Side-chain choices in a nanobody against a DUF4440 protein

The target is a DUF4440 domain-containing protein from Sphingomonadaceae, and the sequence used may be one domain of it. Its site brings together helices, strands and loops, with aromatic and aliphatic side chains alongside charged ones. Every structure and outcome here is computed, with no measured affinity behind it.

Target sequence: MKFPISGAAMALALAAAWLPACAAAQQPPQIGAVSAMPDELATFQAATSKLYAMKEKAFAQGDVDPIINRFYAANAISVGPEGKPYEGRAAYAENYSKIVQTYNVKVEPIHAYVNGNAGWEWANFRVAPKDAASTEKPFSFVILFLWAKVNGEWVCAGDSYVVGEFKND

Starting nanobody, 117 residues: QVQLQESGGGLVQPGGSLRLSCAASGFISNMGNLRWYRQAPGEEREFVAFIIEFWGVTNYADSVKGRFTISRDNGKNTLYLQMNSLKPEDTAVYFCVAIGPYNTYSWGQGTQVTVSS

The two are predicted to dock like this:
């Protein structure tokens, strides 16, 4: 480095040398640029899509068993808009048994991320009454599903959600 | 089989308030499936409000949104409907409804709400 004390020309050279580095340092990395492999992501999404379809079918049939015994891990945790946690199979059985009788659901995956035995997926979770005569309005959640691969099988370790939706065109 | 008993109806001036209660007893596994409906003279029964505690969701008919508030008391197996800013159009018999398996509806006997000047 040359002597920086000299007039504006030396100060401008040092400032010019650092401006591009400062601008480049302000750009955070994009998610997805650190994804392990494209086929790993596709395999994960295929697995979670089958599980989402299983959950949708369980609601359509009023059948809590696939939800509490296959979709969720036995120690899964769910936290909704009011911040009250629901933990474990017994809490899930009690609460899901109430809602599978009344509603159909649809899971619309939006963004998926996976690394090894862990993954997470943002989705719209759409809820509509089964009864065509119902005047209840459909509603949706923005939901984050947390996925773990255990003994070669993906299982939901839990989720967190708020009322809302990703707007898809 | 669930048994539902509504209370809290009455006569009130426009702009007034009432609080309806629905006590549920018997087989209570379906407490999350309780609704408020109403029926005005000569009209069909219409949905008023529901609450889904597991999902933390409330929902209201457009005609009552902002004026009515649904809530629960988990310790007492009781569903509430707080009705504020009442209008003559709110005059109806209000029903608590349990929706069971296979969309089986169990209705309470209803409580009369009359809003008259």
């Amino acid at each position: 480095m040359k002597f920086p004390i000299s007039g504006a020309a030396m100060a401008l050279a040092l400032a010019a040398a650092w401006l591009p580095a400062c601008a480049a340092a302000q750009q955070p990395p994009q998610i997805g640029a650190v994804s392990a492999m494209p086929d790993e992501l596709a395999t994960f999404q295929a697995a979670t899509s089958k599980l989402y379809a299983m959950k949708e079918k369980a609601f359509a049939q009023g059948d809590v068993d696939p939800i509490i015994n296959r979709f969720y891990a036995a120690n899964a945790i769910s936290v909704g808009p009011e911040g009250k946690p629901y933990e474990g199979r017994a809490a899930y059985a009690e609460n899901y048994s109430k809602i599978v009788q009344t509603y159909n659901v649809k899971v619309e995956p939006i963004h998926a991320y996976v690394n090894g035995n862990a993954g997470w997926e943002w989705a719209n979770f759409r809820v509509a009454p089964k009864d065509a005569a119902s005047t209840e309005k459909p509603f949706s959640f923005v939901i984050l599903f947390l996925w773990a691969k255990v003994n070669g099988e993906w299982v939901c370790a839990g989720d967190s959600y708020v009322v809302g939706e990703f707007k898809n065109d | 089989q669930v048994q539902l008993q509504e209370s809290g109806g009455g006569l009130v001036q426009p702009g007034g308030s009432l609080r309806l209660s629905c006590a549920a007893s018997g087989f209570i596994s379906n407490m999350g499936n309780l609704r408020w409906y109403r029926q005005a003279p000569g009209e069909e029964r219409e949905f008023v409000a529901f609450i889904i505690e597991f999902w933390g969701v409330t929902n209201y008919a457009d005609s009552v949104k902002g004026r009515f508030t649904i809530s629960r008391d988990n310790g007492k197996n009781t569903l509430y409907l707080q009705m504020n800013s009442l209008k003559p159009e709110d005059t109806a018999v209000y029903f608590c409804v349990a929706i069971g398996p296979y969309n089986t509806y169990s209705w309470g006997q209803g409580t009369q709400v009359t809003v008259s000047s």

Numbering runs sequentially along each chain, not by an antibody scheme. Mutations are always in the binder, and each variant is compared with the working design, the best so far.

We begin with I52E and V57K in CDR2. Ile52 rests on the target's Tyr103 and Phe139, and Val57 on its Phe139 and Phe141. The variant comes out far behind in the prediction, with no reliable binding arrangement. Charged groups are costly to strip of water, and these aromatic rings probably offer too little in return.

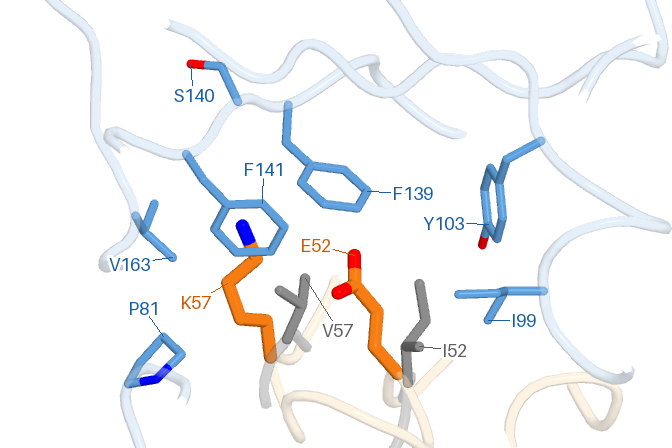
I52E and V57K overlaid on the earlier pose near target Tyr103, Phe139 and Phe141, with old side chains gray, new ones orange and target residues blue. Each close-up shows one of several predicted models, with close polar atoms joined by dashes; the text follows the consensus of the predictions, so the two can differ.

Next come F50R, E53N and W55F. Phe50 lies against target Glu136 and Phe139, and Glu53 grazes Tyr86. Trp55 sits in a target pocket of Phe59, Ile99, Tyr103, Phe125, Val127, Phe139, Phe141 and Tyr161. The prediction puts this variant far behind and cannot place it with confidence. A smaller ring may underfill the pocket, though the other mutations could share the blame.

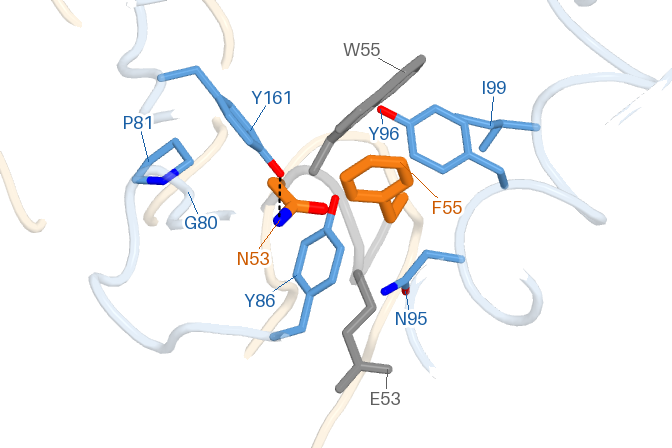
W55F and E53N near target Tyr86, Ile99 and Tyr161.

Consider N33I, P101K and Y102D. In CDR1, Asn33 hydrogen-bonds to target Thr102 and the backbone of Lys98, while Pro101 and Tyr102 of CDR3 only brush target Gln101. This combination comes out ahead and becomes the working design. Ile33 now packs on target Ile99 and Lys101 on Gln101, while Asp102 finds no steady partner. Binder Phe54 gains the target's Tyr92 but loses Ile99 and a backbone hydrogen bond to Tyr161, and Ile52 leaves Phe139. Nonpolar packing may repay the lost hydrogen bonds, but no single mutation can be credited.

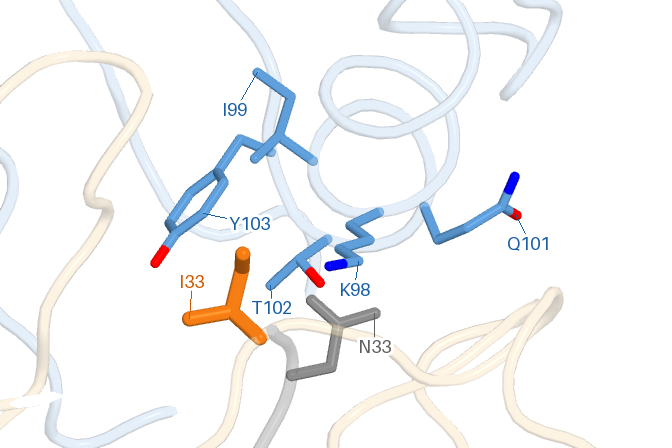
N33I beside target Lys98, Ile99 and Thr102.

G100L and Y105W alter CDR3, where Gly100 skims target Gln101 and Tyr105 hydrogen-bonds to Asp131. The result falls far behind. Neither new side chain holds a contact, and binder Asn103 leaves target Asp131. The added bulk may displace the loop.

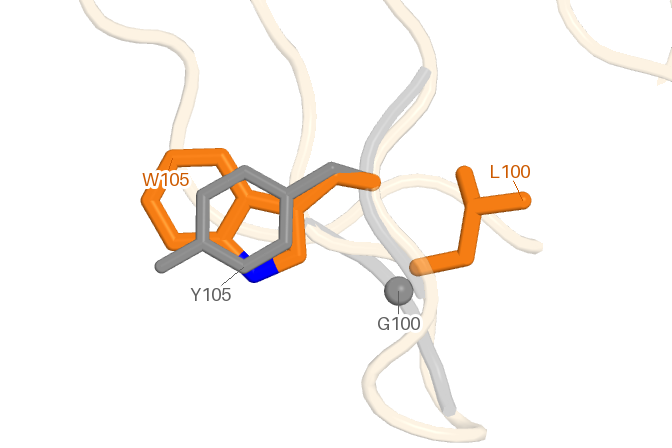
G100L and Y105W, with the old binder overlaid on the new pose and no target residue close enough to draw.

N103G and Y105Q replace Asn103, which leans on target Lys130 and Asp131, and the same Tyr105. The prediction comes out about level, so the working design stays. Gly103 merely grazes target Gln101, Gln105 has no lasting contact, and binder Phe54 regains target Ile99. The bond to Asp131 appears dispensable, so its loss alone hardly explains the previous result.

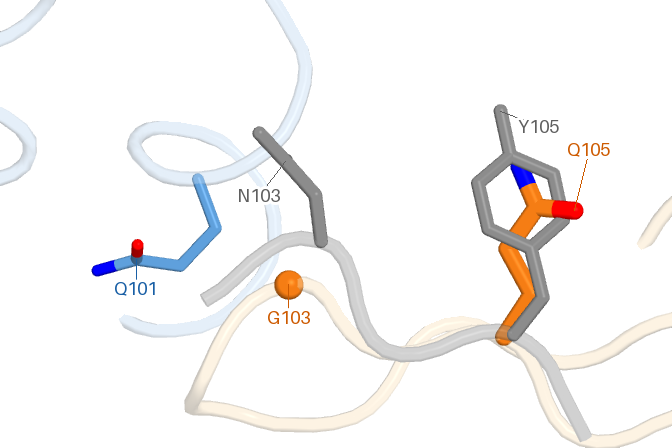
N103G and Y105Q near target Gln101, with the old binder overlaid on the new pose.

Now N103G is paired with K101L, replacing the lysine that lies along target Gln101. This pair lands far behind, without a dependable pose. Since Gly103 was just tolerated, suspicion falls on leucine, which may suit this polar edge poorly.

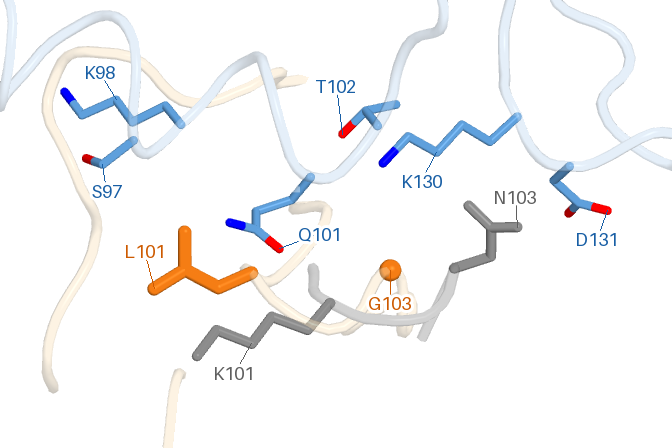
K101L and N103G overlaid on the earlier pose near target Gln101, Lys130 and Asp131.

G32A and W55Q change a glycine at the fringe of target Lys98 and the tryptophan in the pocket. In the prediction the variant trails far behind, and its placement is uncertain. Glutamine is smaller and polar, so it likely cannot replace the indole's broad nonpolar surface, though Ala32 may also contribute.

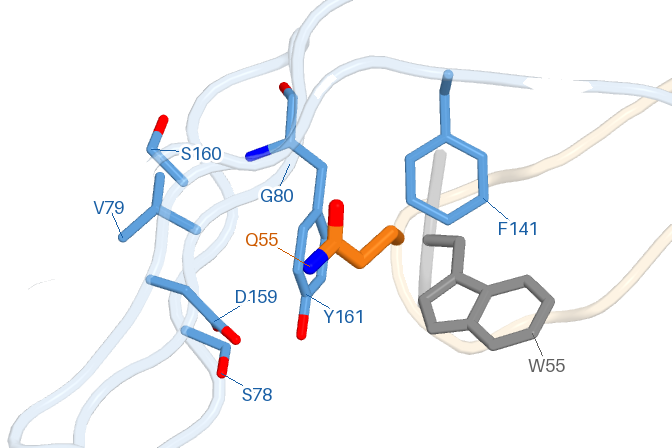
W55Q overlaid on the earlier pose near target Phe141 and Tyr161.

F50R returns, this time with G100V. Phe50 still touches target Glu136 and Phe139, and Gly100 just reaches Gln101. The variant comes out far behind, with no trustworthy pose. Arginine might pair with Glu136 in principle, but it could crowd binder Arg35, which already does so. Valine may also strain a loop built around glycine.

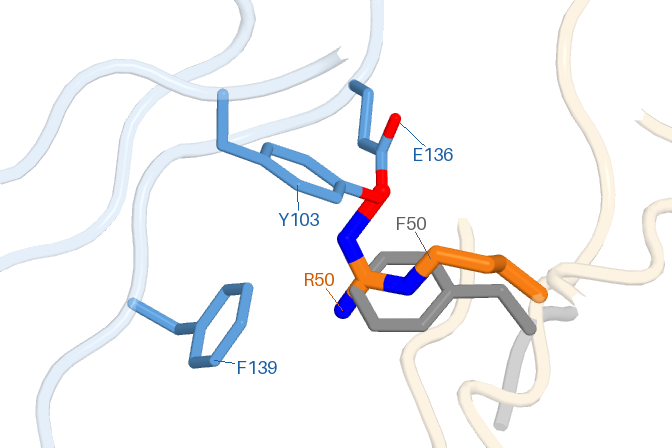
F50R beside target Tyr103, Glu136 and Phe139.

Take D102G and N103V. Asp102 has no steady contact, and Asn103 rests on target Lys130 and Asp131. The prediction places this variant ahead, and both mutations are carried forward. Val103 keeps those neighbors, Gly102 brushes target Gln101, and binder Ile52 and Phe54 both gain packing on target Ile99. Shedding an unpartnered charge and reshaping CDR3 may let CDR2 seat more snugly.

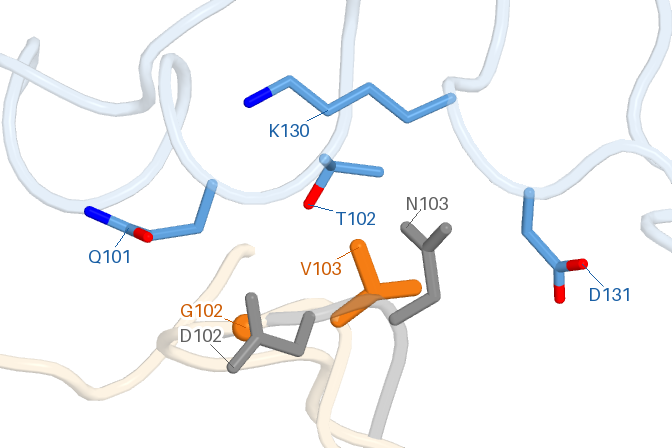
D102G and N103V near target Gln101, Lys130 and Asp131.

R35A, G56F and I99V are tested together. Arg35 hydrogen-bonds to target Tyr103 and forms a salt bridge with Glu136. Gly56 grazes target Pro81, and the binder's Ile99 lightly touches target Gln101, Thr102 and Glu136. They come out far behind, with no settled pose. Alanine can make neither of arginine's polar links, and a ring at 56 may crowd the turn after Trp55.

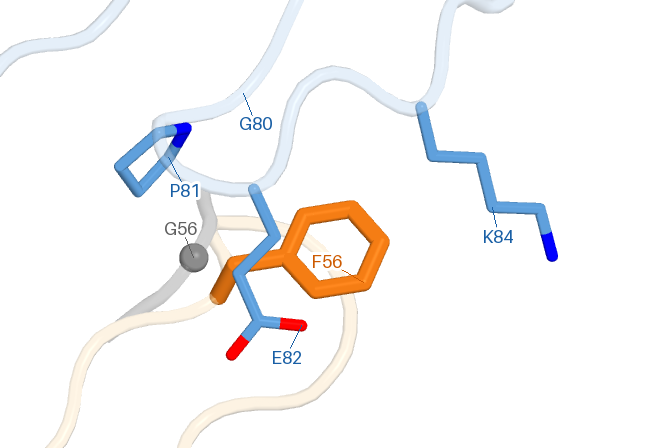
G56F near target Gly80, Pro81 and Glu82.

With S29F, M31F and V103G, we change a serine whose backbone hydrogen-bonds to target Ser97, a methionine just reaching Lys98, and the valine on Lys130 and Asp131. Far behind is where the prediction puts them. Phe29 has no stable contact, while Phe31 and Gly103 make only glancing ones. Binder Glu53 gains a salt bridge to target Lys84, but Ile52 loses target Ile99 and Lys101 loses Gln101. The new rings seem to add bulk without useful packing.

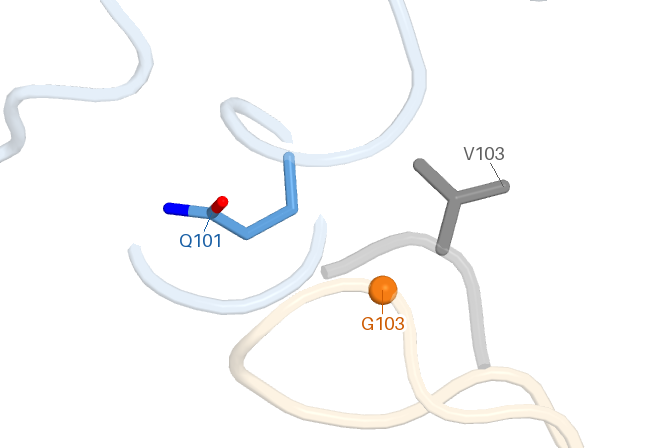
V103G near target Gln101, with the old binder overlaid on the new pose.

G32N and I33W concern Gly32, at the edge of target Lys98, and Ile33, now packed on Lys98 and Ile99. This variant finishes far behind. Trp33 keeps both partners and Asn32 grazes target Asn95, but binder Ile52 loses target Ile99 and Val103 loses Lys130. A larger CDR1 may push neighboring loops off the surface.

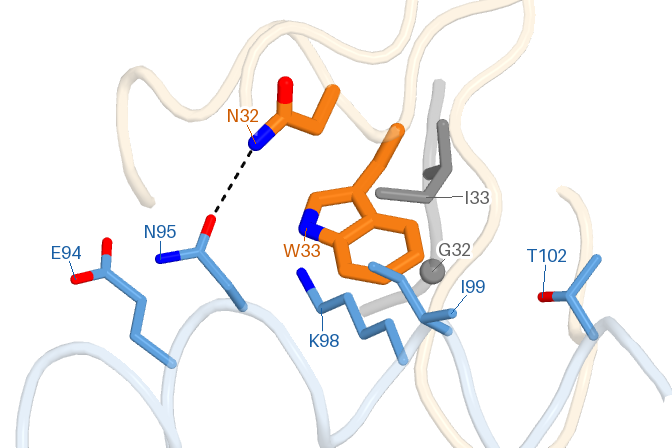
G32N and I33W near target Asn95, Lys98 and Ile99.

F50M and G56T replace the ring on target Glu136 and Phe139 and the glycine by Pro81. The prediction leaves them far behind. Met50 retains both contacts and Thr56 skims target Pro81 and Glu82. Binder Ile33 shifts toward target Thr102 and Tyr103, and Ile52 loses Ile99. These contacts do not clearly explain the drop, though the turn may need glycine's flexibility.

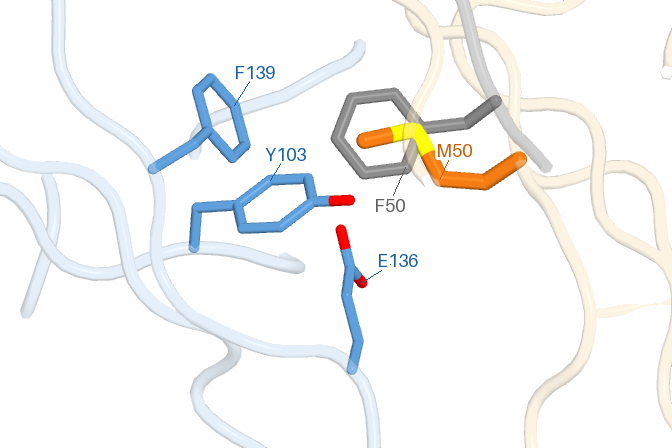
F50M beside target Tyr103, Glu136 and Phe139.

R35S and I52V act on the arginine linked to target Tyr103 and Glu136 and the isoleucine against target Ile99 and Tyr103. The pair comes out far behind, and no convincing pose emerges. Both side chains are shorter, so they probably fall short of their partners.

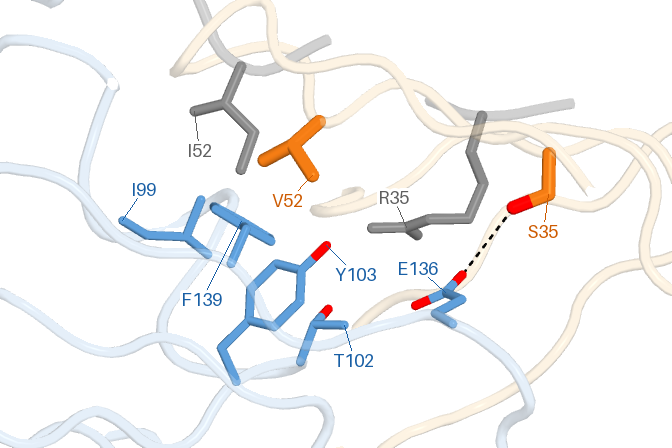
R35S and I52V near target Ile99, Tyr103 and Glu136.

F50Y and F54Y each add a hydroxyl. Phe50 meets target Glu136 and Phe139, while Phe54 nestles among target Tyr86, Tyr92, Asn95, Tyr96 and Ile99. The variant drops far behind in the prediction and has no secure pose. Either hydroxyl may lack room or a hydrogen-bond partner.

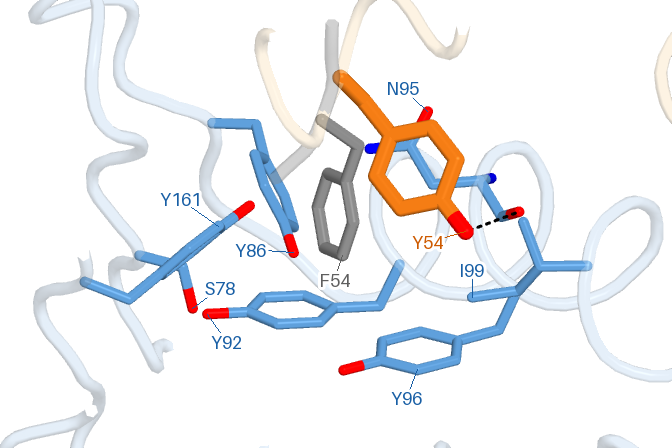
F54Y among target Tyr86, Tyr92, Asn95, Tyr96 and Ile99.

F50V and T58S shrink that same Phe50 and a threonine with no steady target contact. This variant comes out ahead and is adopted. Val50 only grazes target Tyr103 and Glu136, and Ser58 stays clear. Binder Ile52 regains target Phe139, Asn30 hydrogen-bonds through its backbone to target Lys98, and Ile33 moves from Lys98 and Ile99 to Thr102. A compact residue at 50 may let its neighbors settle closer, which would fit the poorer variants with arginine, methionine and tyrosine, but Ser58 may matter too.

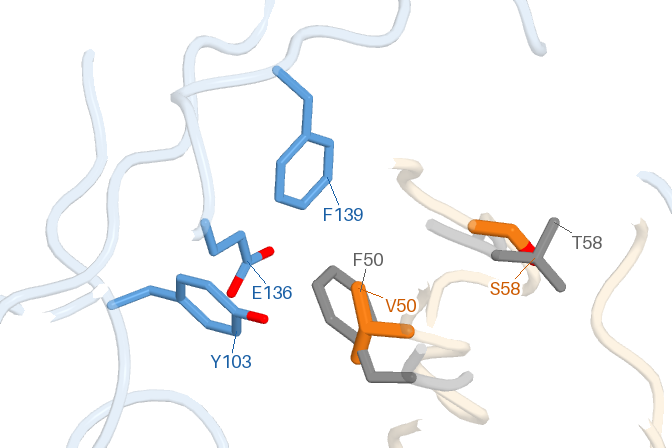
F50V and T58S near target Tyr103, Glu136 and Phe139.

This last variant is the best overall, far ahead of the start in the prediction and with a confidently modelled interface. It carries N33I, F50V, T58S, P101K, Y102G and N103V.

Final sequence: QVQLQESGGGLVQPGGSLRLSCAASGFISNMGILRWYRQAPGEEREFVAVIIEFWGVSNYADSVKGRFTISRDNGKNTLYLQMNSLKPEDTAVYFCVAIGKGVTYSWGQGTQVTVSS

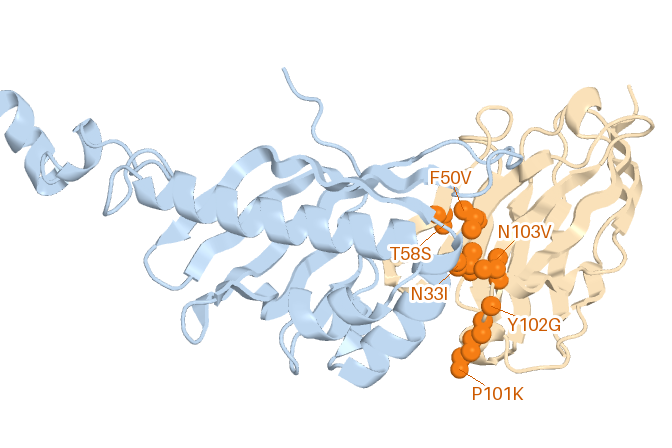
The final complex, target pale blue and binder pale orange, with side chains that differ from the start as orange spheres.

What does this target want? The predictions favor a nonpolar CDR2 core: Trp55 filling the aromatic pocket, Phe54 against target Tyr86 and the helix bearing Tyr96, Ile52 spanning target Ile99, Tyr103 and Phe139, and Val57 on Phe141. Around it they favor matched polar partners, notably Arg35 with target Glu136 and Tyr103. The final model also pairs binder Glu53 with target Lys84, Asn59 with Glu136, and Asp62 with Lys137, while framework Phe47 covers target Thr135 and Glu136.

Modest aliphatic side chains suit binder positions 33, 50 and 103 in these models. The predictions argue against charging the core, shortening residues 35, 52 or 55, adding large rings to CDR1, and replacing the glycines at 32, 56 and 100. Because mutations always came in groups, each of these preferences remains an inference.